Refining a minibinder against 7,8-dihydroneopterin aldolase

A tyrosine, flanked by a lysine and a histidine, marked a long loop on the target, 7,8-dihydroneopterin aldolase from Gemella. This loop, with nearby strands and a helix, formed the site met by the four strands of a 65-residue minibinder. None of these binders was made or tested, and all structures and outcomes were computed.

Target sequence: METKLFIDGLEVFSNHGLFAEEKKLGQKFIFDIECLVDYSRAIVSDEMVDSVSYADIADVIYKTSIENTFNLLERLAGEVVKNIFNTFPEVKEIKLAINKPAAPIKYHFKECGVKLLITRKEYESL

Starting binder: MPEIAKEMIEIAKEIVRELKGETDDYKIKVTSWPPDNRYLVTVRYDGVAVNVGNKDGKLYVLVIQ

Structure prediction before any mutation:
């Protein structure tokens, strides 16, 4: 049995970006995350201790985003990965997307951002 | 659409007109953060993007060419 936790469309207002205007004004960032966690026991026990709270995952993403000002979405994604793996030992793999809907580029677009998929083992080898 | 966001769109259009001349062919995108009554509008035409955002009663403008 493979079990996952997820949050799609988590909105966080933060100041990441290369331009000084982005760092001053800030903008909305949208996080989609999927965490591989074995909660097979929680399926039967109905106990929170046998799983990981997606509310706690959201808190880590929120804090990571508001407590830092990075130039690159790649760097933000790396810090989110780091903080999730370090906070939740039960998490074996992370699939993360960060969407920047107001990205300051001259072309019209629907969505842009970064995506990654990383195992805990891969993260520990960086 | 809130009145401030409409005003911000018109400011961005004016900047595009100054850079690229008169046009009716704008591409417009609006993002919002309702808890803070914040908007960020982007107006694009002919390889120029103008971002206008509001914070604490001030407008911030970024032009991308």
């Amino acid at each position: 049995m493979e079990t996952k936790l997820f949050i799609d469309g988590l909105e966080v207002f933060s100041n990441h970006g290369l331009f000084a205007e982005e760092k001053k004004l800030g903008q909305k960032f949208i996080f989609d995350i999927e965490c591989l966690v074995d909660y097979s026991r929680a399926i039967v026990s109905d106990e929170m201790v046998d799983s990981v709270s997606y509310a706690d995952i959201a808190d880590v993403i929120y804090k990571t985003s508001i407590e830092n000002t990075f130039n690159l979405l790649e760097r933000l994604a790396g810090e989110v990965v780091k903080n999730i793996f370090n906070t939740f030992p039960e998490v074996k793999e992370i699939k993360l997307a960060i969407n920047k809907p107001a990205a300051p580029i001259k072309y019209h677009f629907k969505e842009c951002g970064v995506k990654l998929l990383i195992t805990r083992k891969e993260y520990e080898s960086l | 659409m809130p009145e401030i966001a409409k005003e911000m769109i018109e400011i961005a259009k004016e900047i595009v007109r100054e850079l690229k001349g008169e046009t009716d062919d704008y591409k417009i995108k609006v993002t919002s953060w309702p808890p803070d009554n914040r908007y960020l509008v982007t107006v694009r035409y002919d390889g120029v993007a103008v971002n206008v955002g509001n914070k604490d009663g001030k407008l911030y403008v970024l032009v991308i060419q």

Each variant was built from the best design so far, called the current lead, and compared with it. Edited residues always belonged to the binder, and the residues they touched to the target.

The first edit was L40I, in the second strand, where leucine rested against target L25 and A102. Modeling suggested that the binder gained affinity, and this variant became the current lead. Isoleucine kept both contacts and added target Q27, while binder K29 settled against P101, and binder T31 and W33 against K28. Branching closer to the backbone may have let the surfaces fit more snugly.

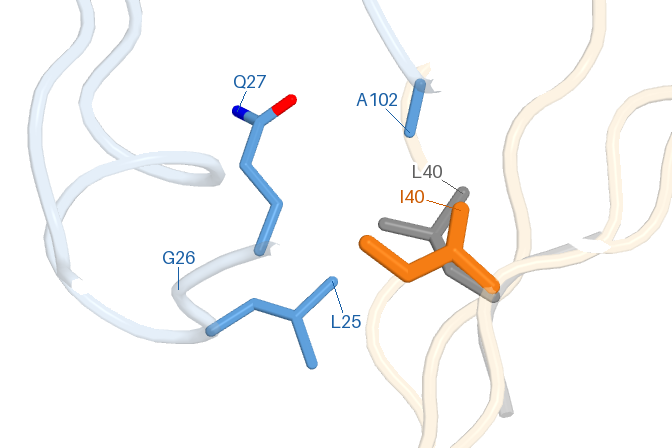
L40I, with the old side chain in gray, the new one in orange, and target L25, G26, Q27 and A102 in blue. The close-ups each come from a single predicted structure, whose polar contacts are dashed; the text counts only contacts that most of the models share.

K29F and I64W came together. In the first strand, K29 lay against target P101 and hydrogen-bonded to the backbone of P101 and K110. In the fourth, I64 touched target F19, P104, I105 and K106. With these edits, the binder was expected to bind far less tightly. No reliable pose emerged, so lost hydrogen bonds and crowding by the rings were only possible explanations.

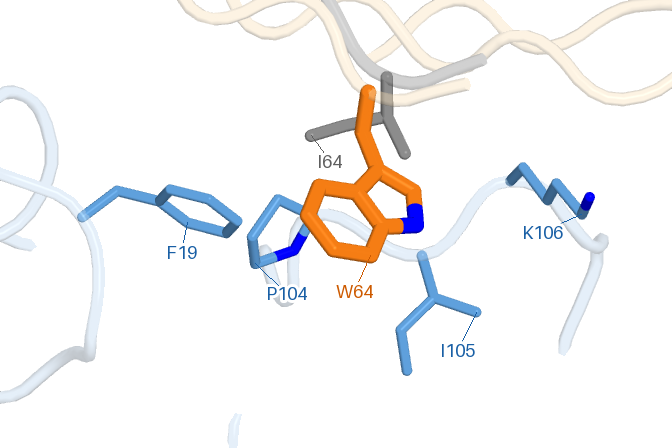
I64W beside target F19, P104, I105 and K106.

K27I changed a first-strand lysine that touched target H108. Its partner R44S changed a second-strand arginine that hydrogen-bonded to the backbone of target A103, I105 and Y107 and lay against Y107, H108 and F109. What the pair did, in the prediction, was sharply reduce binding. Isoleucine still met H108, but serine made no lasting contact. Losing the long reach from position 44 to the loop was the likelier cause.

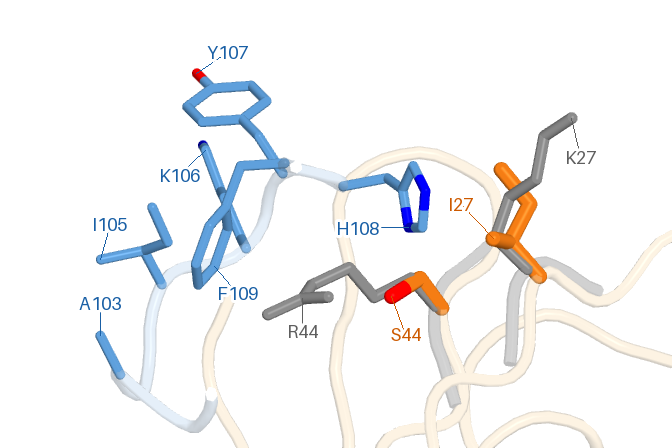
R44S and K27I with target A103, I105, Y107, H108 and F109.

I40V was paired with G53P. I40 contacted target L25, Q27 and A102, while G53, in the third strand, only grazed L25. The variant behaved in the model as a severely compromised binder and could not be placed with confidence. Proline lacks a backbone amide hydrogen and often disrupts strands, which might explain the loss, although the smaller valine could have contributed.

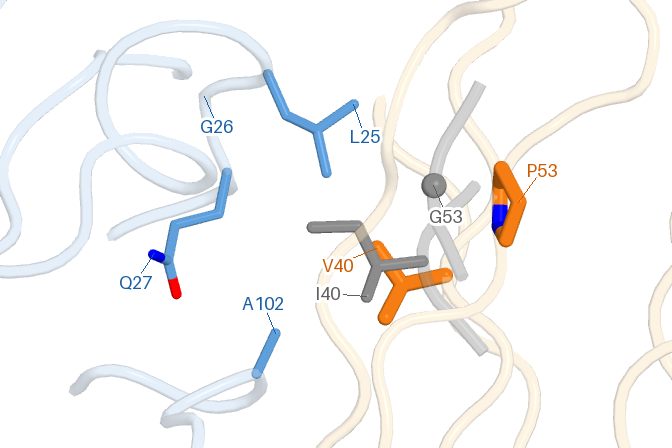
I40V and G53P, laid onto the earlier design's pose, near target L25, G26, Q27 and A102.

E14K altered a residue in the first helix with no stable target contact, and I64V shortened the side chain touching target F19, P104, I105 and K106. When this pair was evaluated, the result was a tighter predicted binder, and both edits entered the current lead. Valine touched only P104 and I105, and the lysine found no steady partner. The contacts did not explain the gain, and neither edit could be credited alone.

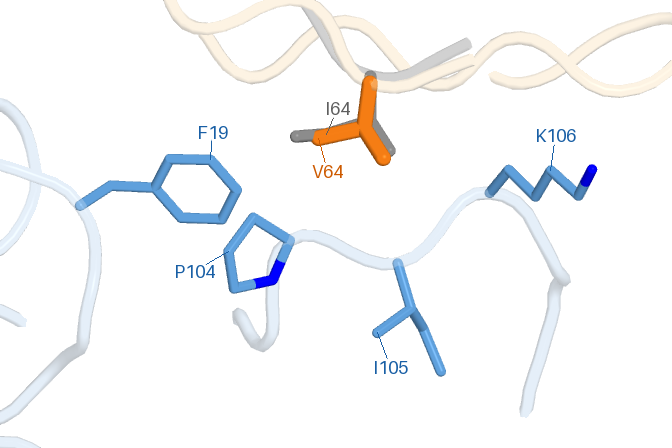
I64V beside target F19, P104, I105 and K106.

N54S and V61E changed third- and fourth-strand residues that merely brushed target L25 and E21, respectively. Where these edits were made, computed affinity fell steeply, and the binder's position became uncertain. With so little direct contact at stake, the edits may have disturbed the binder's own sheet, where valine is generally better suited than glutamate.

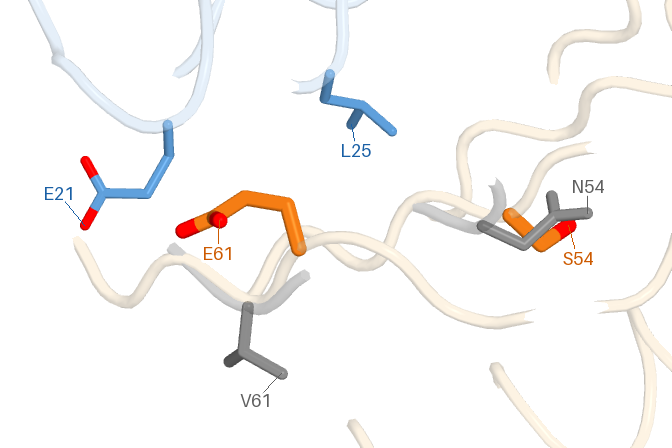
V61E and N54S, overlaid on the earlier design's pose, with target E21 and L25.

K29L replaced the lysine that leaned on target P101 and hydrogen-bonded to the backbone of P101 and K110. Modeling suggested that, upon this edit, the binder lost a great deal of affinity. Leucine still touched P101, but the hydrogen bonds vanished. Binder T31 and W33 also let go of target K28, and binder I40 of A102. The lysine's amino group probably anchored this region in a way that a hydrocarbon could not.

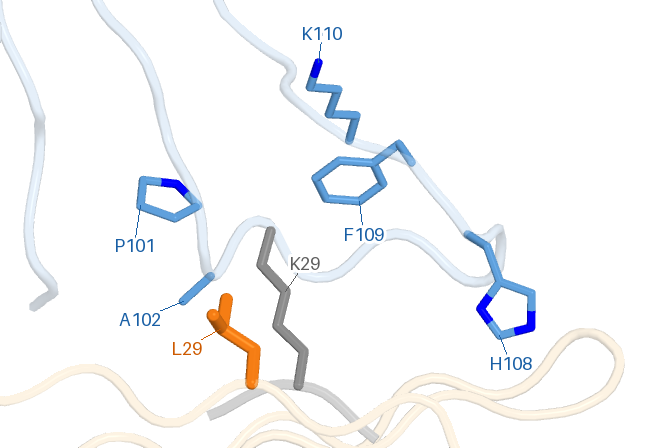
K29L among target P101, A102, H108, F109 and K110.

I40L restored the original residue where isoleucine met target L25, Q27 and A102, and G47Q changed a loop glycine that skimmed target K106. With both edits, the binder was expected to bind less tightly. Glutamine reached K106 and Y107, but leucine gave up Q27, and binder K29, T31 and W33 each lost some packing. This partly undid the effects of L40I, again suggesting that isoleucine fitted better.

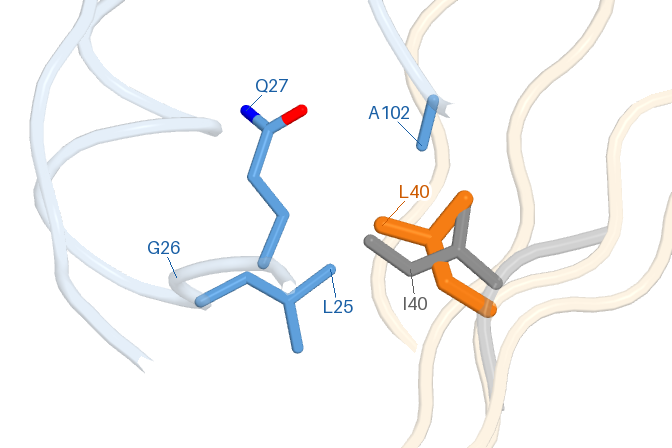
I40L near target L25, G26, Q27 and A102.

N54L replaced an asparagine at the fringe of target L25. What it did, basically, was reduce predicted binding. Leucine made no more contact than asparagine had, and binder R38 lost its hydrogen bond to the L25 backbone. The asparagine may therefore have supported the interface indirectly.

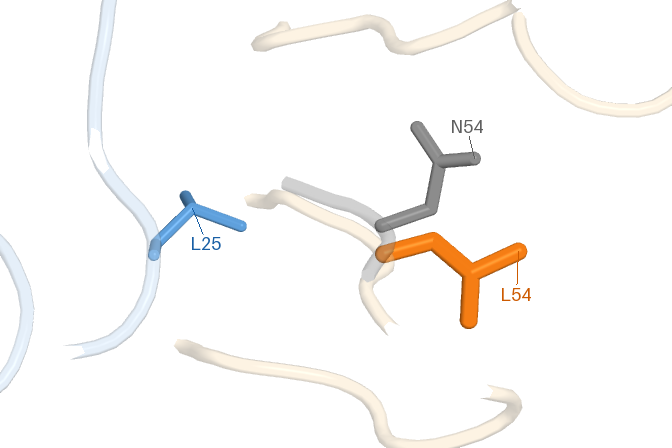
N54L beside target L25.

T31V exchanged a hydroxyl for a methyl group on a first-strand residue lying against target K28 and P101. The variant behaved as an improved binder in the model and became the current lead. Valine held those contacts and added A102, while binder K29 regained a hydrogen bond to the backbone of target F109. A nonpolar side chain of similar shape probably suited the proline and alanine surface better.

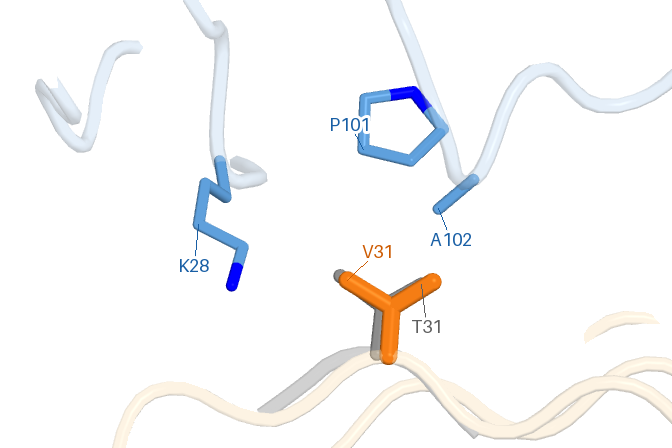
T31V with target K28, P101 and A102.

A49W enlarged a third-strand alanine that sat against target K106. On evaluation, the result was predicted to be a far looser binder than the current lead. No dependable pose was found, but a plausible inference was that tryptophan had too little room beside the target's loop.

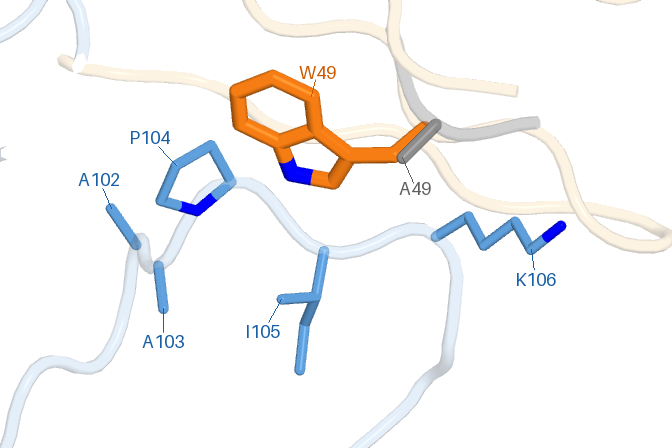
A49W alongside target A102, A103, P104, I105 and K106.

S32A removed the hydroxyl from a first-strand serine whose backbone hydrogen-bonded to target K28. Where this edit was made, modeled affinity was roughly preserved, and the current lead stayed unchanged. Alanine made the same bond, which needed only the main chain, so the hydroxyl seemed to contribute little.

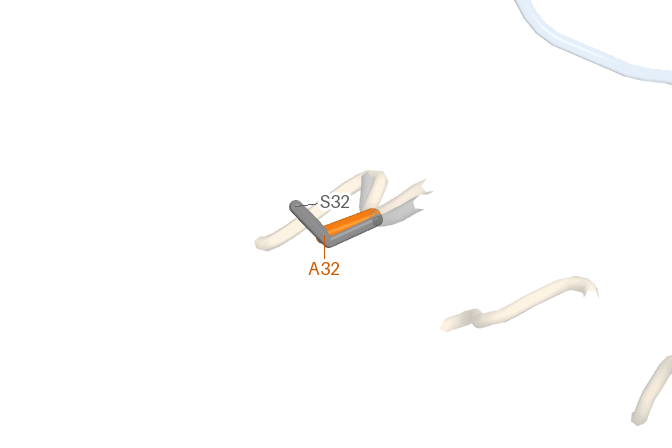
S32A, with no target residue near enough to be drawn.

K27Q and R44Y revisited the lysine on target H108 and the arginine that bonded to the loop's backbone while touching Y107, H108 and F109. Modeling suggested that the binder retained about the same affinity, and the edits were not carried forward. Tyrosine lost the backbone bonds but lay against K106, Y107 and H108, while glutamine both touched and hydrogen-bonded to H108. These contacts may have offset the loss, as those in the serine variant had not.

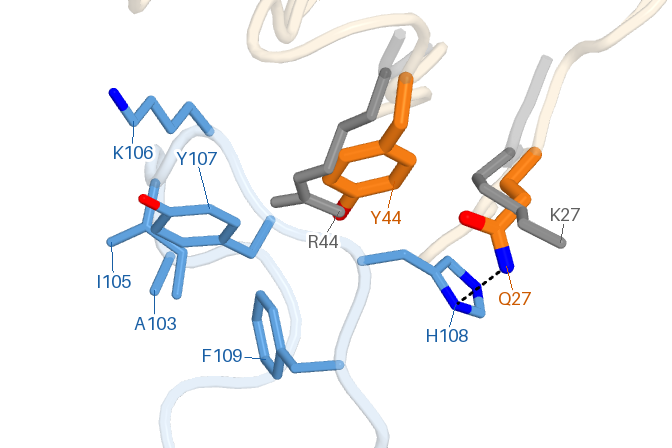
R44Y and K27Q with target K106, Y107, H108 and F109.

K27Y and G53Y put tyrosines in place of the lysine touching target H108 and the glycine grazing target L25. With these edits, the binder was expected to bind more tightly, and it became the current lead. Y27 kept the H108 contact and Y53 rested on L25, although binder I40 lost L25 and binder K29 lost its bond to F109. Broader ring surfaces probably helped, but the share of each was unknown.

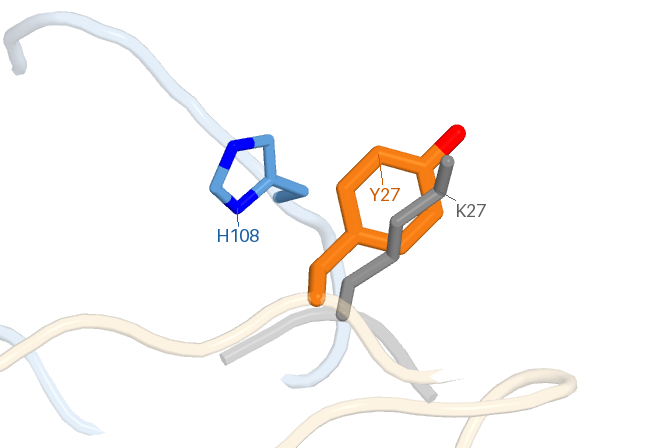
K27Y beside target H108.

S32Q and Y53E changed the serine bonded through its backbone to target K28 and the tyrosine on target L25. What they did was greatly reduce computed binding. The backbone bond survived and glutamate still touched L25, but binder K29 stopped packing against P101. A charge beside a nonpolar leucine was a plausible cost, though an effect of the glutamine could not be excluded.

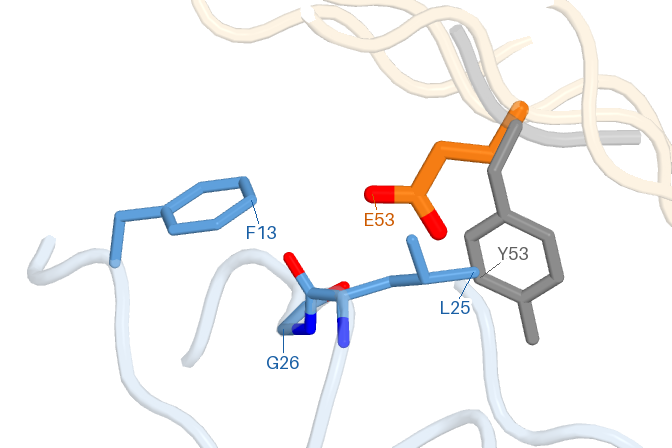
Y53E near target F13, L25 and G26.

V31D and I40T introduced polar groups where valine met target K28, P101 and A102 and isoleucine met Q27 and A102. The variant behaved as a compromised binder in the prediction. Aspartate formed a salt bridge with K28 but lost A102, threonine lost Q27, and binder W33 lost target V12. The new charge pair apparently could not repay the reduced packing.

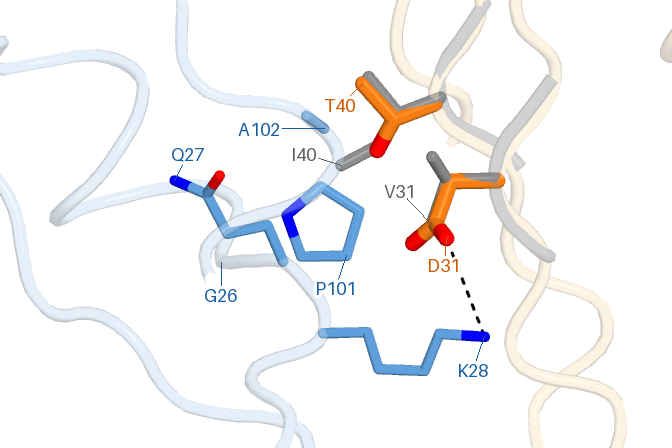
V31D and I40T with target Q27, K28, P101 and A102.

V31F and A49D changed that same valine and the alanine against target K106. The pair yielded a much looser predicted binder than the current lead. Aspartate touched target P104, I105 and K106 and hydrogen-bonded to the I105 backbone. However, binder F31 and W33 no longer met K28, and binder K29 and I40 lost packing against P101 and A102, respectively. The ring may have pried the surfaces apart, or burying the aspartate may have been costly.

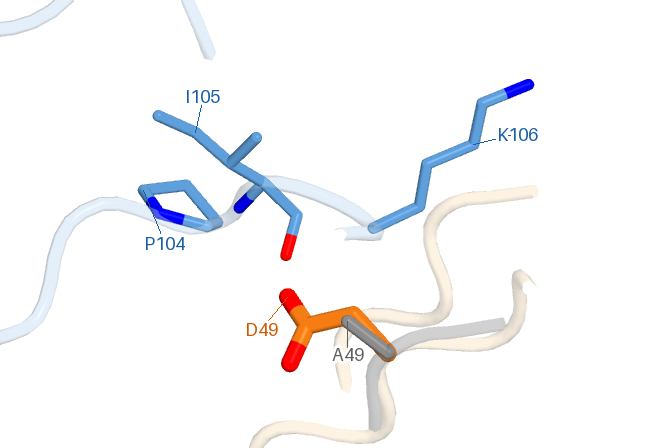
A49D beside target P104, I105 and K106.

S32T changed the serine whose backbone bonded to target K28, and L62V shortened a fourth-strand leucine touching target F19, E21 and P104. Where these edits were made, predicted affinity slipped. Threonine kept the backbone bond, but valine fell short of P104, which made the shorter side chain the likelier cause.

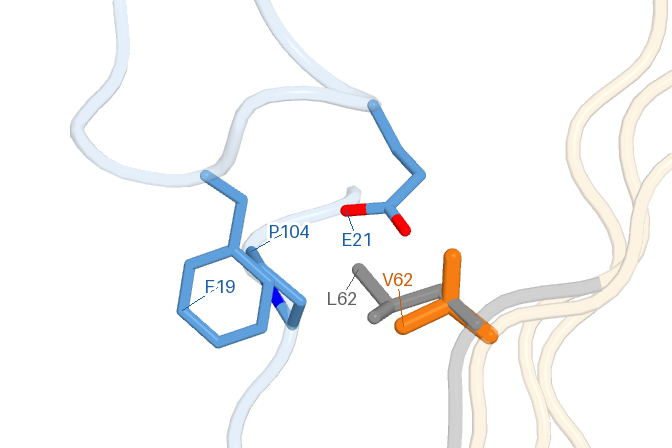
L62V with target F19, E21 and P104.

The best design overall carried E14K, K27Y, T31V, L40I, G53Y and I64V. It was predicted to bind far better than the starting binder, with a confidently modeled interface.

Final binder: MPEIAKEMIEIAKKIVRELKGETDDYYIKVVSWPPDNRYIVTVRYDGVAVNVYNKDGKLYVLVVQ

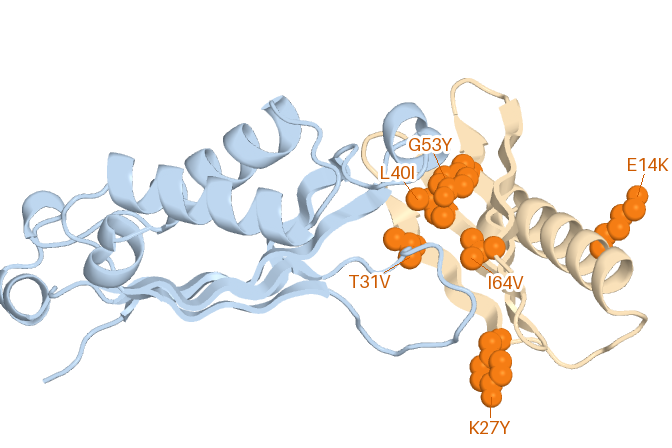
The whole final complex, with the target in pale blue, the binder in pale orange, and side chains that differ from the start as orange spheres.

Along the target's long loop, the predictions favored long binder side chains that could hydrogen-bond to the backbone. K29 was the clearest case, since leucine was a very poor substitute. R44 played a similar part, although tyrosine served about as well when paired with glutamine at 27. Near target P101 and A102, compact, branched, nonpolar residues were preferred, namely valine at 31 and isoleucine at 40. Tyrosines at 27 and 53, against target H108 and L25, were favored as a pair.

Binder L62 and V64 covered target P104, and binder N51 also touched it while bonding to the A102 backbone. Binder W33 lay across target E11, V12, F13 and K28, and binder R38, K55 and Y60 gathered around target L25. Of these, only positions 62 and 64 were varied, so the needs of the others remained unknown.

The predictions also favored keeping a small residue at binder position 49 and asparagine at 54, while position 32 accepted serine or alanine. Less certainly, because the edits came in pairs, they argued against large rings at 29, 31 or 64, acidic residues at 31, 49, 53 or 61, proline at 53, and short side chains at 44 or 62. An extra salt bridge or hydrogen bond did not improve predicted binding when it came with lost packing around target Q27, K28, P101 and A102.